Changes to a Nanobody Against a Eubacteriales Recombinase Family Protein

The target is a recombinase family protein from Eubacteriales, possibly one domain of it.

Target sequence: METPVRIAIYTRVDTADQADIAFNFQERLLEAYAKKQGYEVVVSIRDIGNGLSCDRLGLNALLEISPHQVQGVLVKNVDRIGRDLIQVKNWIEQFETPGRKVLSMDDSMTFIRAIQRS

Starting nanobody, the binder: QVQLVESGGGLVQPGGSLRLSCAASGFTYRFPLMGWFRQDPGKEREFVAALDWTGKRKAYADSVKGRFTISRDNAKNTLYLQMNNPKPEDTAVYYCARARYYSSLDDLGAYAYWGQGTQVTVSS

This is the structural model for those sequences.
Amino acid sequence: METPVRIAIYTRVDTADQADIAFNFQERLLEAYAKKQGYEVVVSIRDIGNGLSCDRLGLNALLEISPHQVQGVLVKNVDRIGRDLIQVKNWIEQFETPGRKVLSMDDSMTFIRAIQRS
Amino acid sequence: QVQLVESGGGLVQPGGSLRLSCAASGFTYRFPLMGWFRQDPGKEREFVAALDWTGKRKAYADSVKGRFTISRDNAKNTLYLQMNNPKPEDTAVYYCARARYYSSLDDLGAYAYWGQGTQVTVSS
């Protein structure tokens, strides 16, 4: 039996002012990419924040989603998760610990996972 | 063509119960934050209850805690408000709402998509 990989899409903009246009644009790109890859998008998480910290409401909500319900999260690139690559790596490890995957349109996830904390 | 349609409003006796429903349609994935607000004529909309997509994060206005229960059925894309032991001051138009981004559950400014409302009247 083959079923589609069920994913969340995740977007972030710096401020809430006029954010709908930026969110919609990112979501359209992610939806098109997901369709091409054969992923089923089941939820879209939109965050407001400047990216200096990965302690953000939408990112925290993603950590709480059951791996049964959502097998991955798709971002345009990892700077949507955060601007500090060490913090981004730490968040990715937390998300992937139960067997989920972070997926990116624009990044090499092999490179990102290889970055050392210290 | 995202639509939110409330139903289940009407006249209820104090101490009775009523269940409001909100059917969401016209989208390809689940809404991350949904909630219920209410409004008396001439006043601003007042937060009643909200929850996130997982159902794990819920919030209630102090005036309804212990009497109202919010829930959702993700398979039906339907949000519910169970109103137990309603009081005359609960009389209002009740609106279902969807946030445009993830925020605090009671952040009115985050809610940009609204239903038409359903009247609840609690007899005195």
């Amino acid at each position: 039996m083959e079923t589609p990989v069920r994913i969340a899409i995740y977007t972030r903009v710096d401020t809430a002012d006029q954010a709908d246009i930026a969110f919609n644009f990112q979501e359209r790109l992610l939806e098109a990419y997901a369709k091409k890859q054969g992923y089923e998008v089941v939820v879209s998480i939109r965050d407001i924040g400047n990216g200096l910290s990965c302690d953000r409401l939408g990112l925290n909500a993603l950590l709480e989603i059951s791996p049964h319900q959502v097998q991955g999260v798709l971002v345009k690139n990892v700077d949507r998760i955060g601007r500090d690559l060490i913090q981004v790596k730490n968040w990715i490890e937390q998300f992937e610990t139960p067997g989920r995957k972070v997926l990116s349109m624009d990044d090499s996830m092999t490179f990102i996972r290889a970055i050392q904390r210290s | 063509q995202v639509q939110l349609v409330e139903s289940g409003g009407g006249l209820v006796q104090p101490g009775g119960s009523l269940r409001l429903s909100c059917a969401a349609s016209g989208f390809t994935y689940r809404f991350p934050l949904m909630g219920w607000f209410r409004q008396d004529p001439g006043k601003e909309r007042e937060f009643v209850a909200a929850l996130d997509w997982t159902g794990k994060r819920k919030a209630y206005a102090d005036s309804v805690k212990g009497r109202f229960t919010i829930s959702r059925d993700n398979a039906k894309n339907t949000l519910y408000l169970q109103m137990n032991n309603p009081k005359p001051e609960d009389t209002a138009v009740y609106y279902c709402a969807r946030a445009r981004y993830y925020s605090s559950l009671d952040d009115l400014g985050a809610y940009a998509y609204w239903g038409q409302g359903t009247q609840v009247t609690v007899s005195s």

Every structure and every effect on binding given here is the output of a structure prediction model; nothing was measured in a laboratory. Residues are numbered sequentially along each chain.

1. Q: Suppose P32Y + Y101L were introduced into the starting design, which is the first running best. What would happen to its binding?

A: It would probably weaken, by the model's estimate, so the starting design stays the running best. P32 sits in CDR1 and Y101 in CDR3. The model cannot place the binder reliably on the target either before or after these changes, so there are no trustworthy contacts to compare. The variant swaps a compact proline for a bulky aromatic and removes an aromatic from CDR3, but which of the two matters cannot be told from this result.

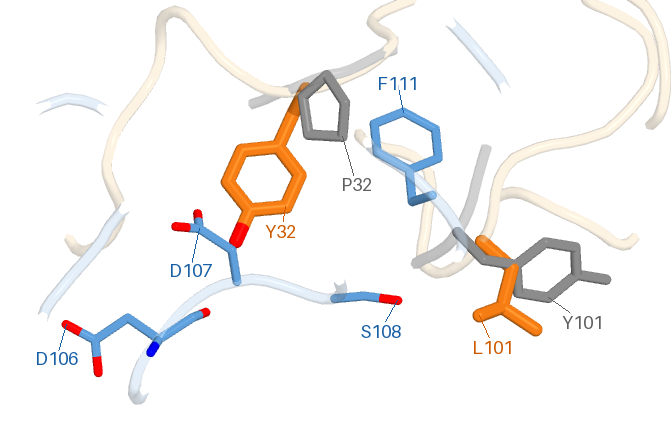
Close-up of P32Y + Y101L, with the old binder laid onto the new pose and the target's D106, D107, S108 and F111 drawn; the old side chains are gray, the new ones orange and the target's residues blue. Each close-up shows one of several predicted models, with close polar atoms joined by dashes; the text follows the consensus of the predictions, so the two can differ.

2. Q: Can you tell me whether Y29S improves or worsens binding to the target?

A: Neither; it is predicted to be about neutral, and the change is not carried forward. Position 29 is in CDR1. The tyrosine has no reliable placement in the running best. The serine that replaces it only grazes the target's E31, V41 and S44. A small polar side chain offers little surface for packing, which may be why these light touches bring no predicted gain.

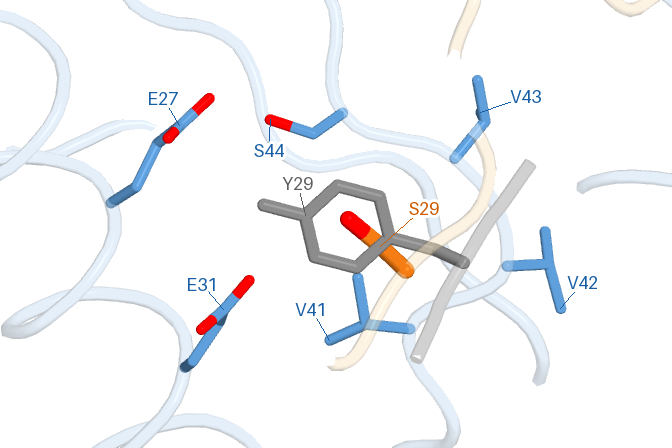
Close-up of Y29S, with the target's E27, E31, V41, V42, V43 and S44 drawn.

3. Q: We are trying to decide which designs to keep, so may I ask whether the F27Y + Y29F variant should bind the target worse than the running best?

A: No, it is predicted to bind better, and both changes are carried forward. Both positions are in CDR1, and neither had a dependable placement before. Afterwards Y27 makes no lasting contact with the target, and F29 only just reaches the target's V42. Contacts this thin do not explain the gain. The two changes arrive together, so the credit cannot be divided between them.

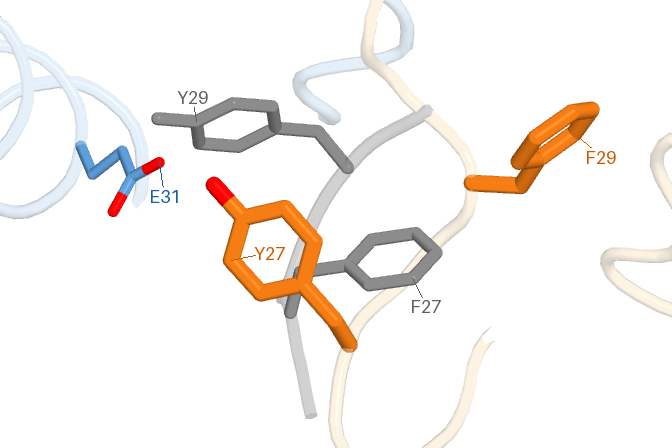
Close-up of F27Y + Y29F, with the old binder laid onto the new pose and the target's E31 drawn.

4. Q: Would you be so kind as to tell me whether the F31W + Y102N variant binds the target more tightly or more loosely than the running best does?

A: Much more loosely, according to the prediction, so neither change is kept. In the running best, F31 in CDR1 has no steady contact. Y102 in CDR3 is far busier: its ring lies against the target's I45, L57, G58 and A61, and its backbone hydrogen-bonds with the backbone of the target's R46. In the variant the model no longer finds a dependable pose. Asparagine is smaller and more polar than tyrosine, so it is probably a poor match for that largely nonpolar patch, though F31W may share the blame.

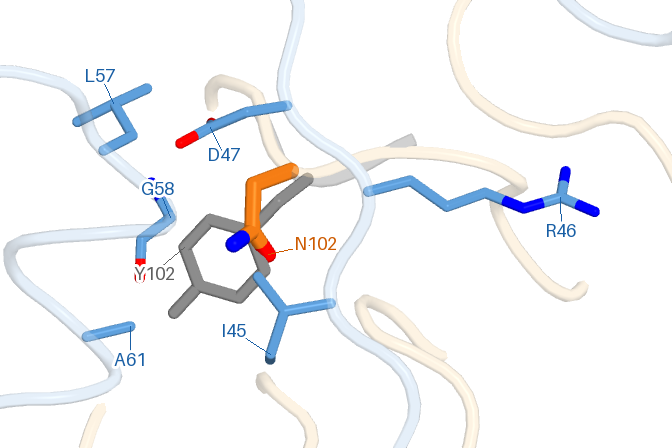
Close-up of Y102N, with the variant laid onto the earlier design's pose and the target's I45, R46, D47, L57, G58 and A61 drawn.

5. Q: Would S104G + L108P disrupt binding to the target?

A: No, predicted binding looks undisturbed, and the running best stays as it was. Both residues are in CDR3. S104 only brushes the target's L57, and G104 does the same. Position 108 has no steady contact with either leucine or proline. Elsewhere, the binder's Y101 picks up packing against the target's A16, without any clear predicted benefit. Since neither original side chain was doing much at the interface, a flat result is unsurprising.

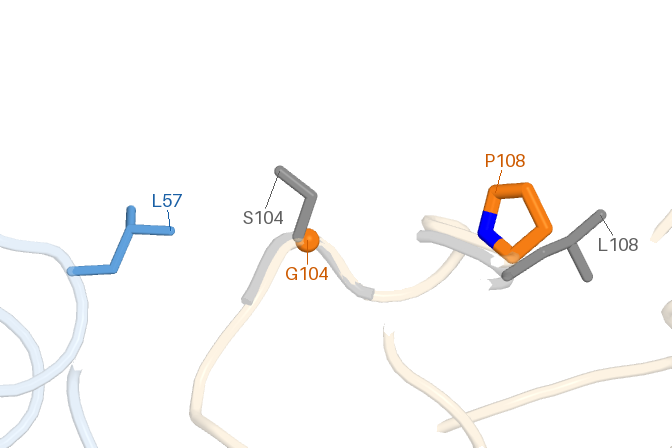
Close-up of S104G + L108P, with the target's L57 drawn.

6. Q: Suppose F31L + S103T were introduced into the binder. What would happen to its binding?

A: It would probably weaken, the model suggests, and neither change is carried forward. F31 in CDR1 has no steady contact in the running best, and S103 in CDR3 touches the target's L57 only lightly. With both changed, the reliable pose is gone. Such slight contacts do not account for the loss, and the pairing hides which change is responsible.

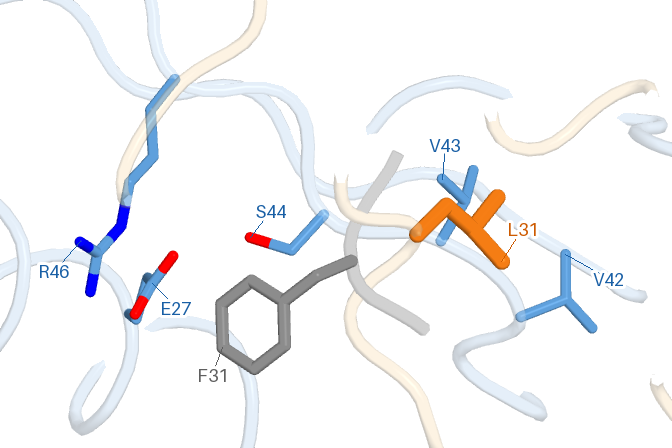
Close-up of F31L, with the variant laid onto the earlier design's pose and the target's E27, V42, V43, S44 and R46 drawn.

7. Q: Can you tell me whether P32Y + R100W improves or worsens binding to the target?

A: It worsens it, and by a large margin in the prediction; the running best is unchanged. In that design P32 of CDR1 packs against the target's I45. R100 of CDR3 forms a salt bridge with the target's D20, packs on it too, and uses its backbone to hydrogen-bond to the target's R46. The variant has no dependable pose. Tryptophan carries no charge and cannot replace the salt bridge, which is a likely part of the loss, but P32Y changes at the same time.

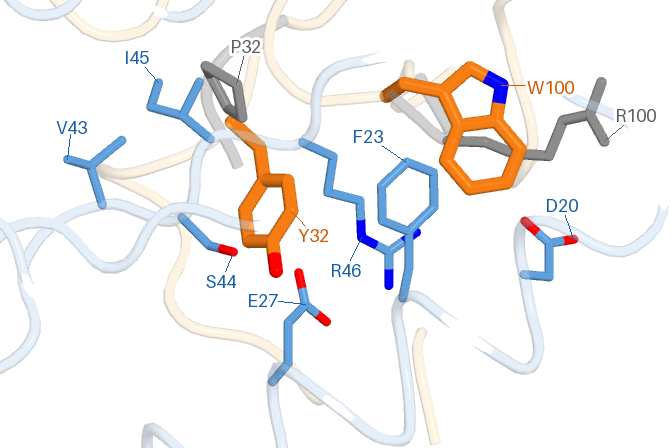
Close-up of P32Y + R100W, with the variant laid onto the earlier design's pose and the target's D20, F23, E27, V43, S44, I45 and R46 drawn.

8. Q: We are still deciding which designs to keep, so may I ask whether the P32V + W53R variant should bind the target worse than the running best?

A: Yes, far worse by prediction, and both changes are dropped. P32 rests on the target's I45, as before. W53, in CDR2, spreads over the target's V42, V43, I65 and V70. No trustworthy pose survives in the variant. Putting a charged arginine where a large aromatic met four nonpolar residues is a plausible cause, although P32V could contribute.

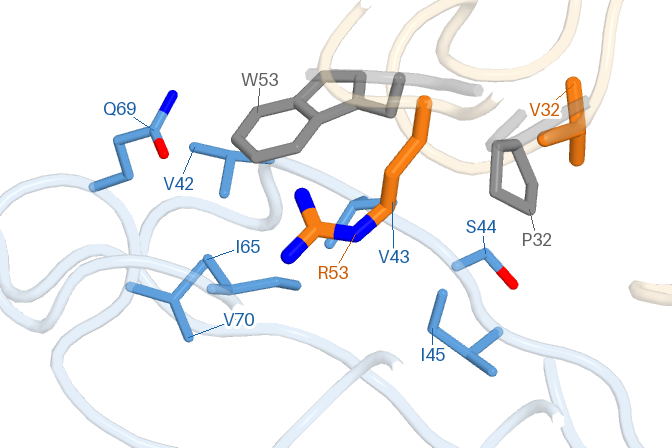
Close-up of P32V + W53R, with the variant laid onto the earlier design's pose and the target's V42, V43, S44, I45, I65, Q69 and V70 drawn.

9. Q: Would you kindly tell me whether the P32K + Y101D variant binds the target more tightly or more loosely than the running best does?

A: Far more loosely, as modelled, so the running best stands. P32 again starts out against the target's I45, while Y101 in CDR3 packs on the target's F23, R46 and I48. With lysine and aspartate in their places, the model loses its reliable pose. Both changes bring charge to spots that touch nonpolar residues, which probably hurts, but the variant does not separate their effects.

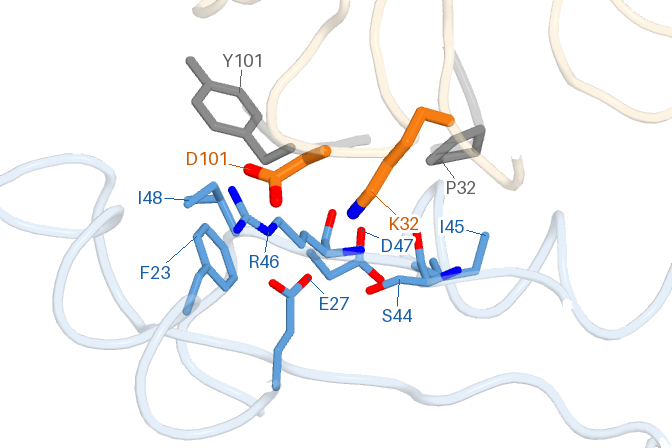
Close-up of P32K + Y101D, with the variant laid onto the earlier design's pose and the target's F23, E27, S44, I45, R46, D47 and I48 drawn.

10. Q: Would S103L disrupt binding to the target?

A: Yes, predicted binding is badly disrupted, and the change is not kept. This is a single change, so the effect belongs to it. S103 in CDR3 makes only light contact with the target's L57, and a greasier side chain might seem welcome beside a leucine. Instead, the reliable pose disappears. The lost contact is too small to explain this; one possibility is that leucine is simply too bulky here.

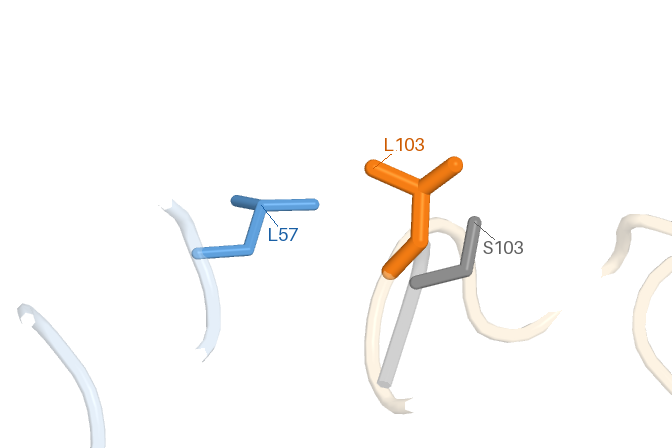
Close-up of S103L, with the variant laid onto the earlier design's pose and the target's L57 drawn.

11. Q: Suppose T54V were introduced into the binder. What would happen to its binding?

A: It would likely improve, and by a large step in the prediction; T54V joins the running best. T54, in CDR2, only grazes the target's Q69. V54 packs on the target's A61 and I65 instead. Around it, R30 gains packing on the target's V41, and F31 on S44 and R46, while W53 gives up V42 and V70 and R100 no longer packs on D20. Valine is less polar than threonine at a similar size, which probably suits its nonpolar neighbors.

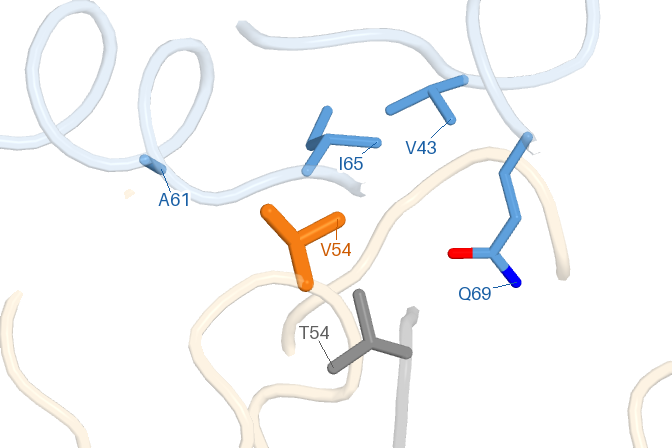
Close-up of T54V, with the target's V43, A61, I65 and Q69 drawn.

12. Q: Can you tell me whether Y101M improves or worsens binding to the target?

A: It worsens it severely, the model predicts, and the running best keeps its tyrosine. Y101 packs on the target's A16, F23, R46 and I48; M101 holds on to all of these except A16. P32 also loses its packing on the target's I45, and R100 loses a side-chain hydrogen bond to the backbone of A16. Methionine is nonpolar but not aromatic, so the ring itself may matter here.

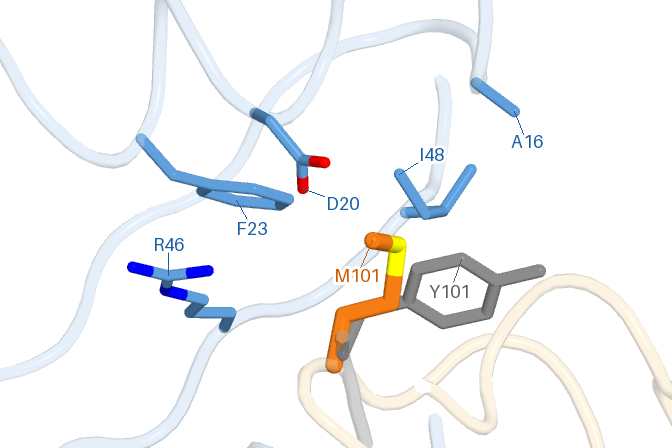
Close-up of Y101M, with the target's A16, D20, F23, R46 and I48 drawn.

13. Q: As we choose which designs to keep, may I ask whether the F31L + K56G variant should bind the target worse than the running best?

A: Yes, worse by prediction, and neither change is carried forward. F31 packs on the target's S44 and R46, whereas L31 reaches only R46. K56, in CDR2, has no steady contact, and nor does G56. Elsewhere P32 moves its packing from the target's I45 to V43, R100 loses its hydrogen bond to the backbone of A16, and Y113 gains one to R46. Leucine's smaller, non-aromatic side chain may cover less of the target, but the pairing leaves this unproven.

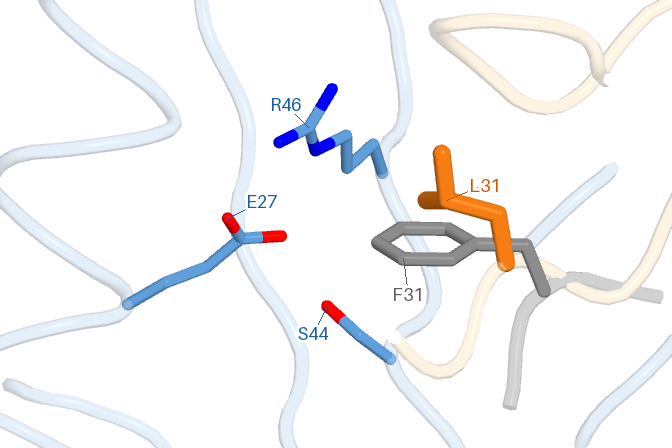
Close-up of F31L, with the target's E27, S44 and R46 drawn.

14. Q: Would you be so good as to say whether the L33I + K58T variant binds the target more tightly or more loosely than the running best does?

A: More tightly, according to the model, and both changes are carried forward. Position 33 is in CDR1 and 58 in CDR2, and neither makes steady contact with the target before or after. The differences lie elsewhere: V54 adds packing on the target's I45, and the side chain of K56 hydrogen-bonds to the backbone of E64, while R100 loses its bond to the backbone of A16. Any benefit is therefore probably indirect, and it cannot be assigned to one change.

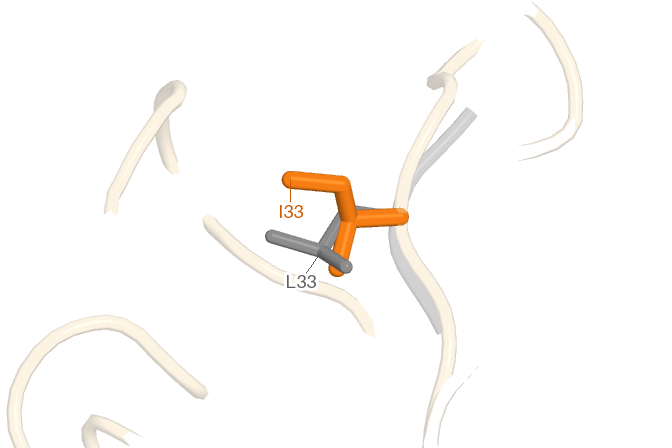
Close-up of L33I; no target residue is close enough to be drawn.

15. Q: Would R30F disrupt binding to the target?

A: Yes, binding is predicted to be strongly disrupted, and the running best keeps its arginine. R30, in CDR1, forms a salt bridge with the target's E31, packs on V41, V42 and V43, and shares a backbone-to-backbone hydrogen bond with S44. F30 packs on V43, I65 and Q69 instead, and the whole pose shifts. F31 loses S44 and R46, and W53 loses V43. Phenylalanine has no charge to offer E31, which likely accounts for part of the loss.

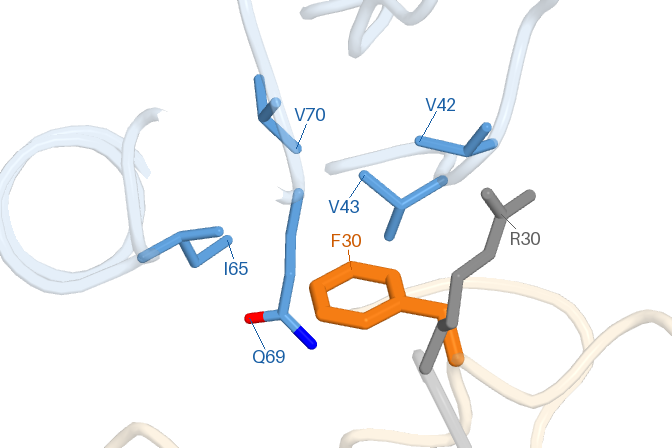
Close-up of R30F, with the old binder laid onto the new pose and the target's V42, V43, I65, Q69 and V70 drawn.

The overall best is the design from paragraph 14. It carries F27Y, Y29F, L33I, T54V and K58T, and is predicted to bind far better than the starting design.

Final binder sequence: QVQLVESGGGLVQPGGSLRLSCAASGYTFRFPIMGWFRQDPGKEREFVAALDWVGKRTAYADSVKGRFTISRDNAKNTLYLQMNNPKPEDTAVYYCARARYYSSLDDLGAYAYWGQGTQVTVSS

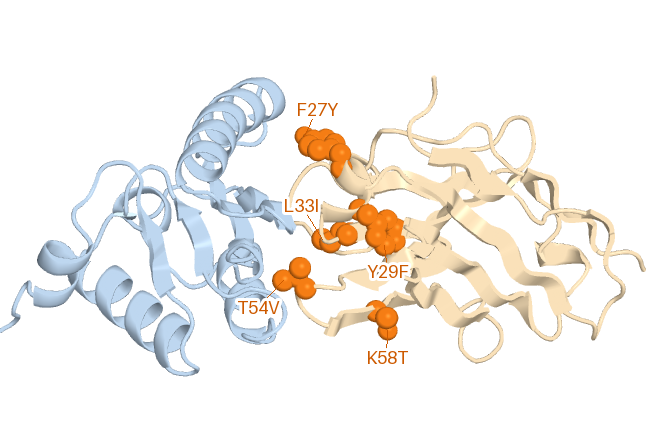
The whole final complex, with the target pale blue, the binder pale orange and the side chains that differ from the start shown as orange spheres.

What does this target want from a binder? The predictions favor nonpolar and aromatic side chains over its nonpolar surface, framed by positive charges that meet its acidic residues. The clearest evidence comes from single changes. Position 54 favors valine over threonine, against the target's I45, A61 and I65. Position 30 favors arginine, which pairs with E31, over phenylalanine. Position 101 favors tyrosine, on F23, R46 and I48: methionine alone is predicted to be far worse, and leucine and aspartate also lose in pairs. Position 103 favors a small serine; leucine alone does badly, and threonine loses in a pair.

Other lessons are less certain because changes came together. The predictions lean toward keeping Y102 on I45, L57, G58 and A61, W53 on V43, and R100 beside D20. F31 and P32 also look worth keeping, since every variant that altered either one is predicted to be weaker, though never with that change alone. Positions 104 and 108 appear tolerant, at least to glycine and proline together. The gains from F27Y + Y29F and from L33I + K58T are best treated as pairs, with little direct contact to explain them. What to avoid, on these predictions, is losing the charge at position 30, adding bulk at 103, or giving up the aromatic ring at 101.